# An antibody Fv against a peptidase A2 domain-containing protein

The starting design was an antibody Fv that sat across strands, a helix and loops of a peptidase A2 domain-containing protein.

Target: MRLGHGGEFTFKPVKWYVGHVWVEVIVGNLEGTARRSVKALVDTGATLTVLPRWLAEELGIKPHAVSRVETGAGVITMERGRAYVEIAGRGEVVPVLISDVIDKVLVGMTTLEVLELEVDPITGQLKERALMLYTAGVR

Starting design: VH: QITLKESGPTLVKPTQTLTLTCTFSGFSPSTTDYSDSWIRQPPGKALEWLALITDRGSKVNNPSLKSRLTVTKDTSKNQVVLTMTNMDPVDTATYYCARTEGIPSFEYWGQGTLVTVSS VL: DIQMTQSPSSLSTSVGDRVTITCRASQGVLNVLAWYQQKPGKAPKLLIYEASKLQSGVASRFSGSGSGTDFTFTISSLQPEDVATYFCQQDLFGPYTFGQGTKLEIK

Binder residues are marked HC (heavy chain) or LC (light chain), unmarked residues belong to the target, and numbering is sequential along each chain. The heavy chain lay against strand residues R35 to S37 and helix residues W54 and E58. The light chain covered H20, W22, L41 and the loop from V101 to K104. All structures and binding effects were computed rather than measured, and may be mistaken.

## Around target E58, W22 and S37

HC S58D + LC N31H was predicted to lower affinity sharply. The serine had hydrogen-bonded to E58 and the asparagine to W22, but the variant could not be placed reliably. An aspartate beside acidic E58 might be repelled, although neither change was tested alone.

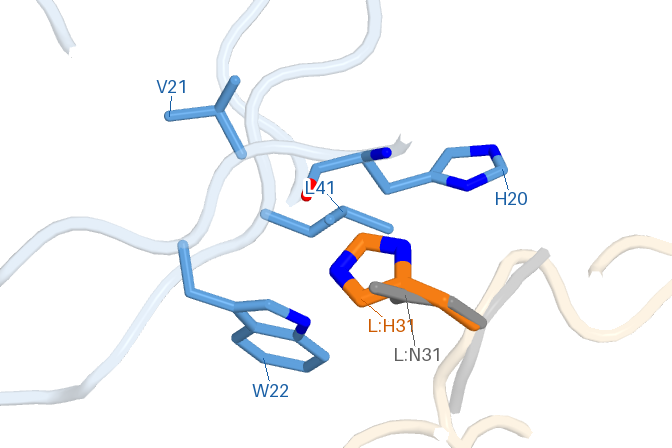
LC N31H laid onto the earlier pose near H20, W22 and L41, with the old side chain gray, the new one orange and target residues blue. Here and below, any dashes link polar atoms that lie close in one sampled model; only those that persist from model to model count as bonds in the text.

Following HC T54N + HC R56K, the complex showed greatly impaired predicted binding. In CDR-H2, the threonine had rested on W54 and hydrogen-bonded to E58, while the arginine had reached E58 and the R35 backbone. No dependable pose emerged, suggesting that preserving polarity and charge was not enough.

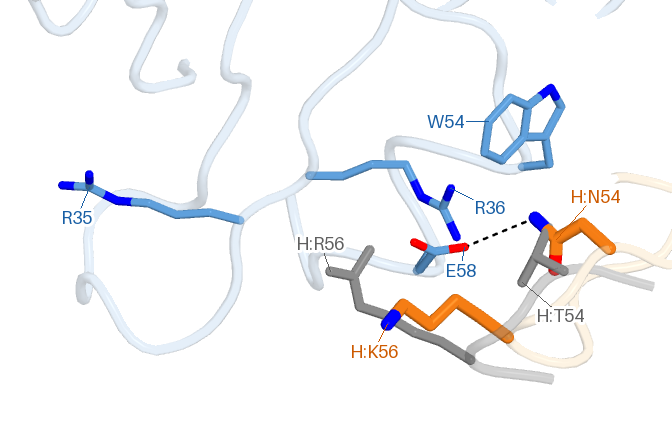
HC T54N + HC R56K beside target R35, R36, W54 and E58.

The HC D33Y + LC L92D variant was expected to engage the target far less strongly than the running best. The original aspartate had hydrogen-bonded to the S37 backbone, and the leucine had lain against K104. With no trustworthy pose, crowding by tyrosine and repulsion between the new aspartate and D103 remained only possibilities.

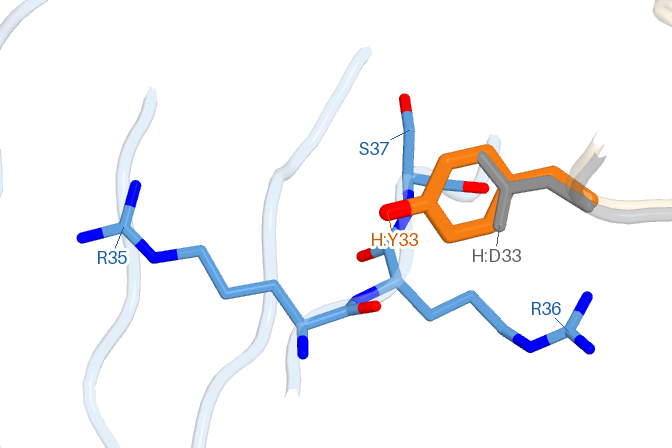
HC D33Y laid onto the earlier pose beside target R35, R36 and S37.

LC N31F + LC V32W cut predicted affinity steeply. Both CDR-L1 residues had touched W22, with the asparagine also meeting H20 and the valine K104. The new placement was uncertain, but paired aromatic rings may have been too bulky for this space.

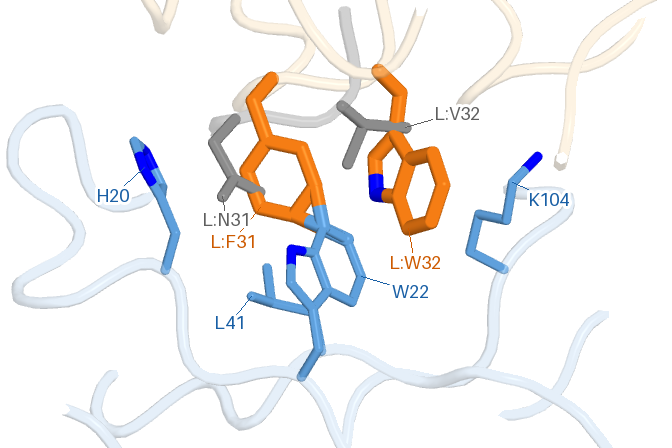
LC N31F + LC V32W among target H20, W22, L41 and K104.

Following HC R56Q + LC N31V, modelled binding was about unchanged, and the starting design stayed the running best. Glutamine still touched E58, giving up arginine's salt bridge and backbone hydrogen bond but removing a positive charge beside R36, which now paired with HC D33. Valine exchanged the W22 contact for L41. These gains and losses may have cancelled.

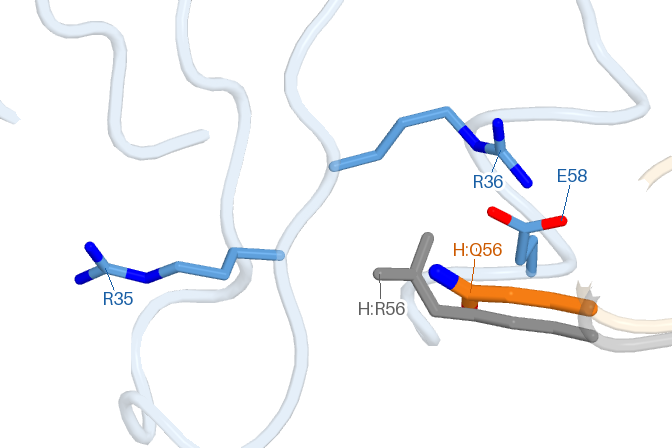
HC R56Q beside target R35, R36 and E58.

## CDR-L3 and the target's V101 loop

The HC R56Y + LC G94A variant was predicted to bind much more weakly than the running best. Tyrosine could not replace arginine's salt bridge to E58, and alanine added a methyl group where the binder's backbone had bonded to V101. Without a reliable pose, the contacts did not explain the loss.

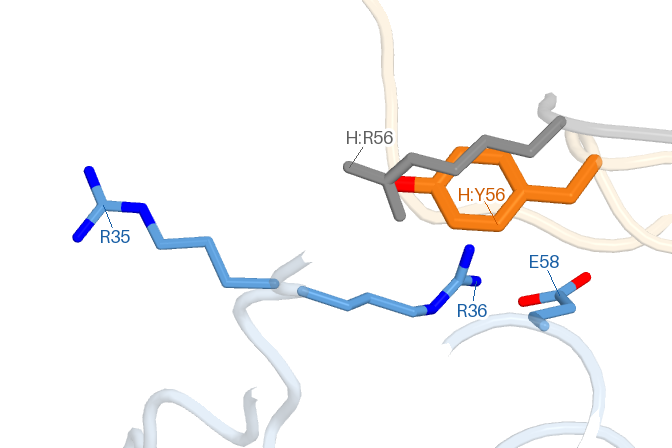
HC R56Y beside target R35, R36 and E58.

HC D33I + LC D91N lowered computed affinity greatly. Isoleucine lacked the polar group that had faced S37, and asparagine lacked the charge that had paired with K104. The design found no convincing placement, and losing either acid near the target's basic residues could have contributed.

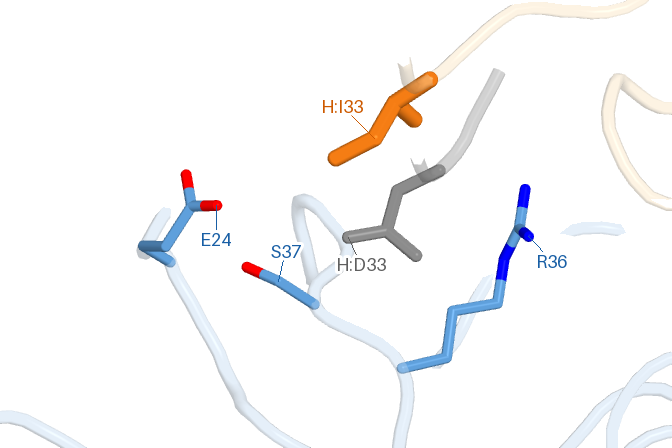
HC D33I near target E24, R36 and S37.

Following LC F93Y + LC G94Y, predicted binding improved, and this design became the running best. LC Y93 lay on V101 and I102 as phenylalanine had. LC Y94 kept glycine's backbone bond to V101, added hydrogen bonds to W54 and D103, and settled along V101 to D103. HC S58 also came against W54. The contacts suggested that the ring and hydroxyl of LC Y94 linked the target's loop and helix, although its contribution was not isolated.

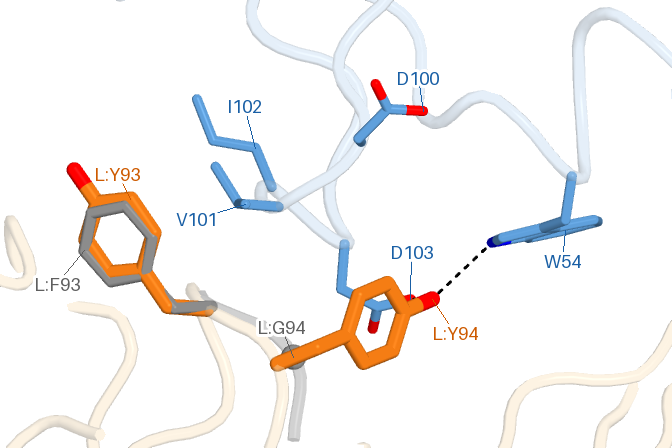
LC F93Y + LC G94Y with target W54 and D100 to D103.

## The heavy-chain loops near target R36

The HC D55S + LC N31R variant was expected to hold the target far less tightly than the running best. Serine lost the salt bridge to R36, and the new arginine kept H20 but lost W22. HC R56 also lost its bonds to R35 and E58, and HC V60 left W54, suggesting a wider loosening of CDR-H2.

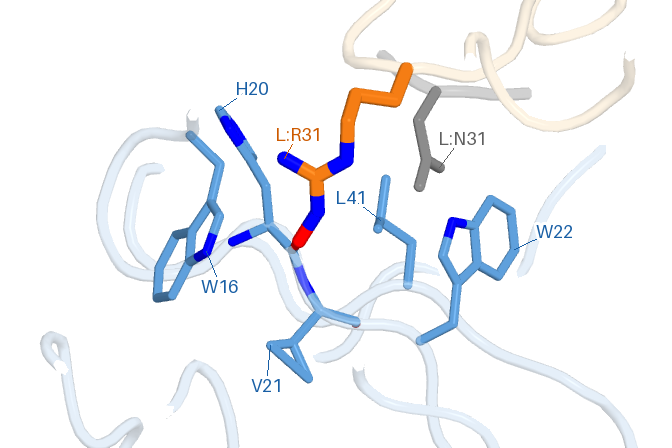
LC N31R near target H20, W22 and L41.

HC T32R + HC K59N raised predicted affinity, and both changes were carried forward. Neither position, in CDR-H1 and CDR-H2 respectively, touched the target consistently before or after. HC R56 stopped resting against R36, but the contacts offered no clear explanation for the gain.

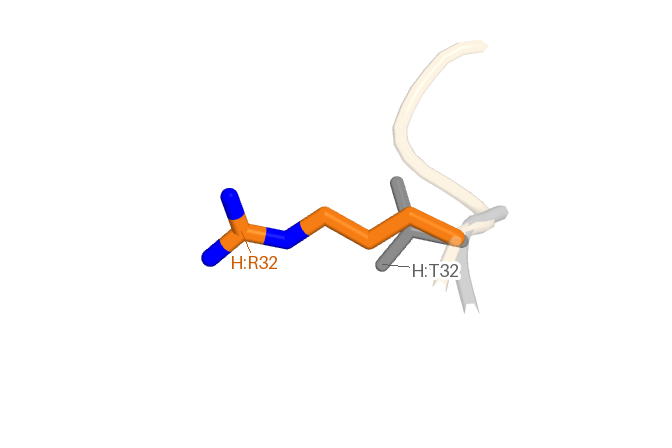
HC T32R, with no target residue close enough to be drawn.

## CDR-L1 and the target's helix and strands

Following HC V60T + LC L30F, modelled binding was severely impaired. Valine had rested on W54, whereas the more polar threonine only grazed it. Phenylalanine kept leucine's contacts with H20 and L41 and reached D43. Weaker hydrophobic contact at the helix, or a nonpolar ring beside an acid, might have been responsible.

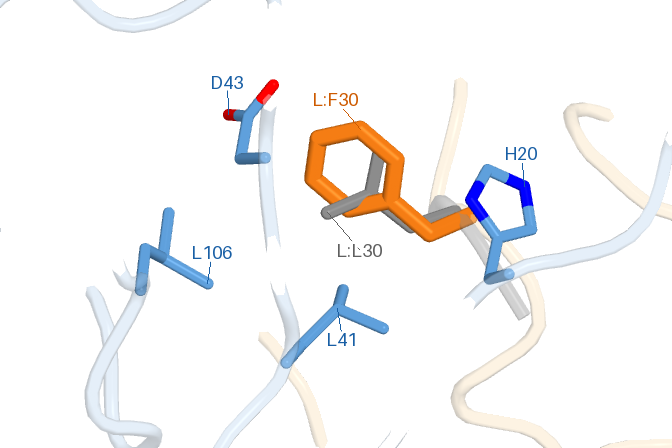
LC L30F among target H20, L41, D43 and L106.

The HC R56V + LC Y93I variant was predicted to engage the target less strongly than the running best. Valine touched E58 but could reproduce neither the salt bridge nor the hydrogen bond to R35. Isoleucine still met V101 and I102, yet neighbouring LC Y94 lost I102, hinting that an aromatic residue at LC 93 helped seat the loop.

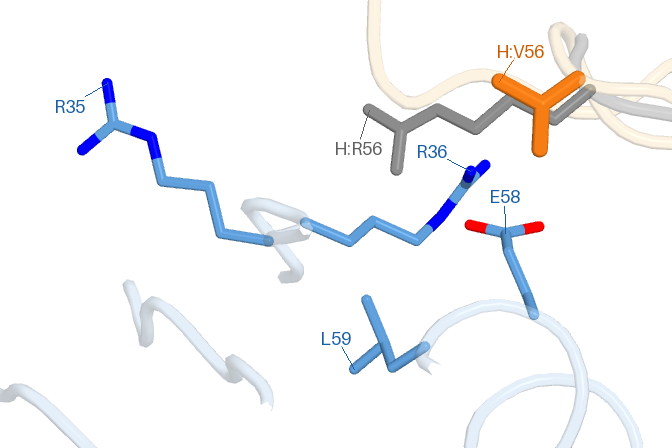
HC R56V near target R35, R36, E58 and L59.

HC D55N + LC L30F brought a large drop in computed affinity. Neutral asparagine lost the R36 salt bridge, while phenylalanine again reached D43. HC D33 let go of S37 and HC R56 lost its bond to R35, so the acid may have helped anchor the heavy chain along this strand. The accompanying LC L30F left that inference open.

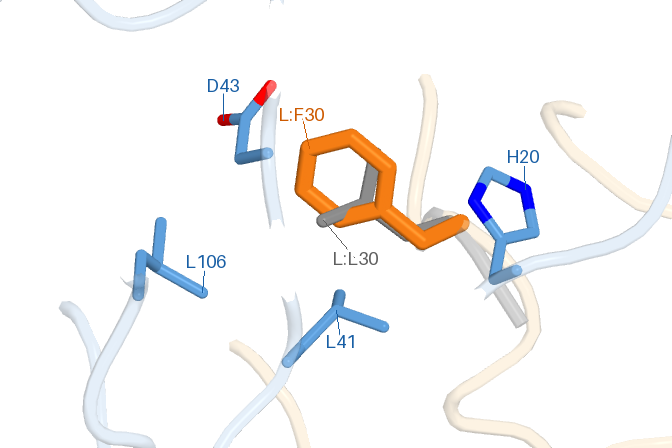
LC L30F beside target H20, L41, D43 and L106.

Following LC L30V + LC V32I, the complex showed much weaker predicted binding. Both kept their partners: H20 and L41 for the former, W22 and K104 for the latter. However, HC P104 in CDR-H3 lost W22 and K39, even as LC Y94 gained packing against W54. Small differences in shape apparently disturbed the fit across both chains.

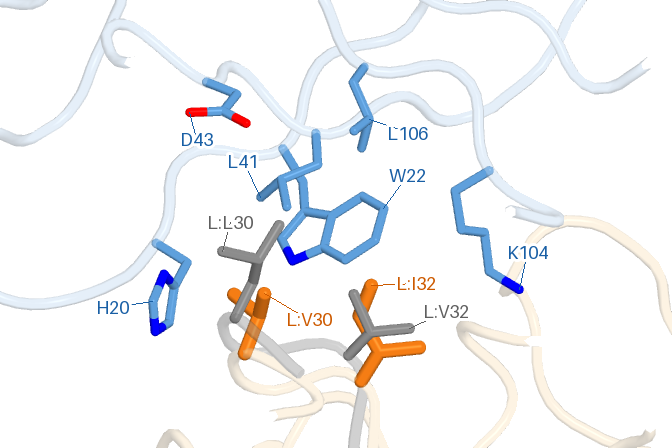
LC L30V + LC V32I among target H20, W22, L41 and K104.

The LC L30K + LC Y96F variant was expected to bind more strongly than the running best, and replaced it. Lysine preserved the contacts with H20 and L41 and added a salt bridge to D43, a plausible fit for a hydrocarbon chain with a charged tip. Phenylalanine stayed against D103 without tyrosine's hydrogen bond. Elsewhere, the HC Y34 backbone bonded to R36 and HC S58 packed against E58. Neither change could be credited alone.

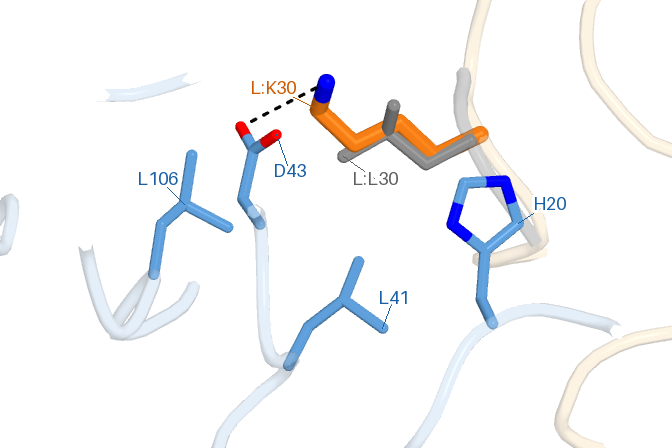
LC L30K among target H20, L41, D43 and L106.

HC D33L + HC Y34K reduced predicted affinity drastically. These CDR-H1 residues had held R36 and S37, but the binder now adopted a different pose, with leucine against target G32 and Y84 and lysine scarcely reaching R35. Losing the original grip on the strand may have allowed the shift.

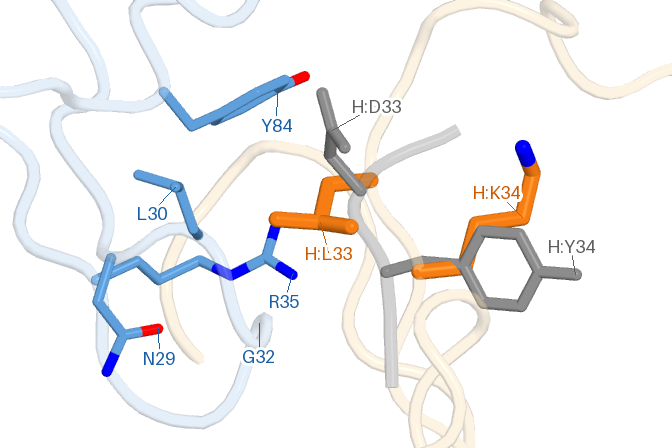
HC D33L + HC Y34K near target G32, R35 and Y84, with the old binder laid onto the new pose.

## The whole interface

The best design overall carried HC T32R + HC K59N + LC L30K + LC F93Y + LC G94Y + LC Y96F. It was predicted to bind far better than the starting design, with a confidently modelled interface.

Final design: VH: QITLKESGPTLVKPTQTLTLTCTFSGFSPSTRDYSDSWIRQPPGKALEWLALITDRGSNVNNPSLKSRLTVTKDTSKNQVVLTMTNMDPVDTATYYCARTEGIPSFEYWGQGTLVTVSS VL: DIQMTQSPSSLSTSVGDRVTITCRASQGVKNVLAWYQQKPGKAPKLLIYEASKLQSGVASRFSGSGSGTDFTFTISSLQPEDVATYFCQQDLYYPFTFGQGTKLEIK

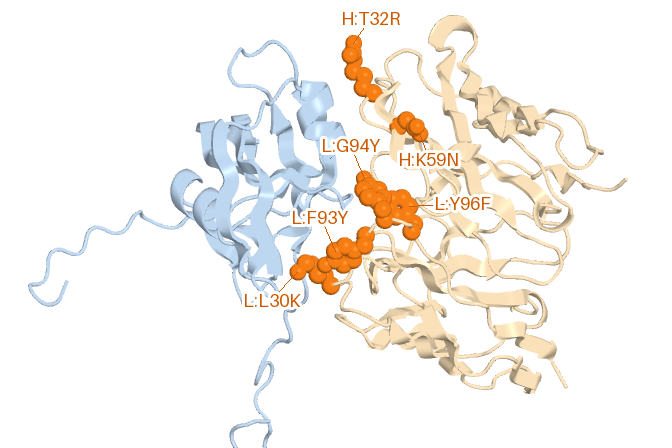
The final complex, with the target pale blue, the binder pale orange and side chains that differ from the start as orange spheres.

Because changes came in pairs, preferences at single positions remained inferences. On the light chain, the predictions favored a long, positive side chain at LC 30 reaching D43, and aromatics at LC 93, 94 and 96 along the V101 loop, including a tyrosine at LC 94 bonding to W54 and D103. Acids at LC 50 and 91 matched K39 and K104, while compact LC N31 and LC V32 shared W22 with HC P104.

On the heavy chain, they favored aspartates at HC 33 and 55 beside R36, small hydroxyl side chains at HC 54 and 58 for E58, and valine at HC 60 against W54. The HC R56 salt bridge appeared dispensable and was absent from the final model. The predictions disfavored designs that put hydrophobic residues at HC 33, neutralized HC 55 or LC 91, added an acid at HC 58, placed phenylalanine at LC 30, or enlarged LC 31 or 32 beside W22.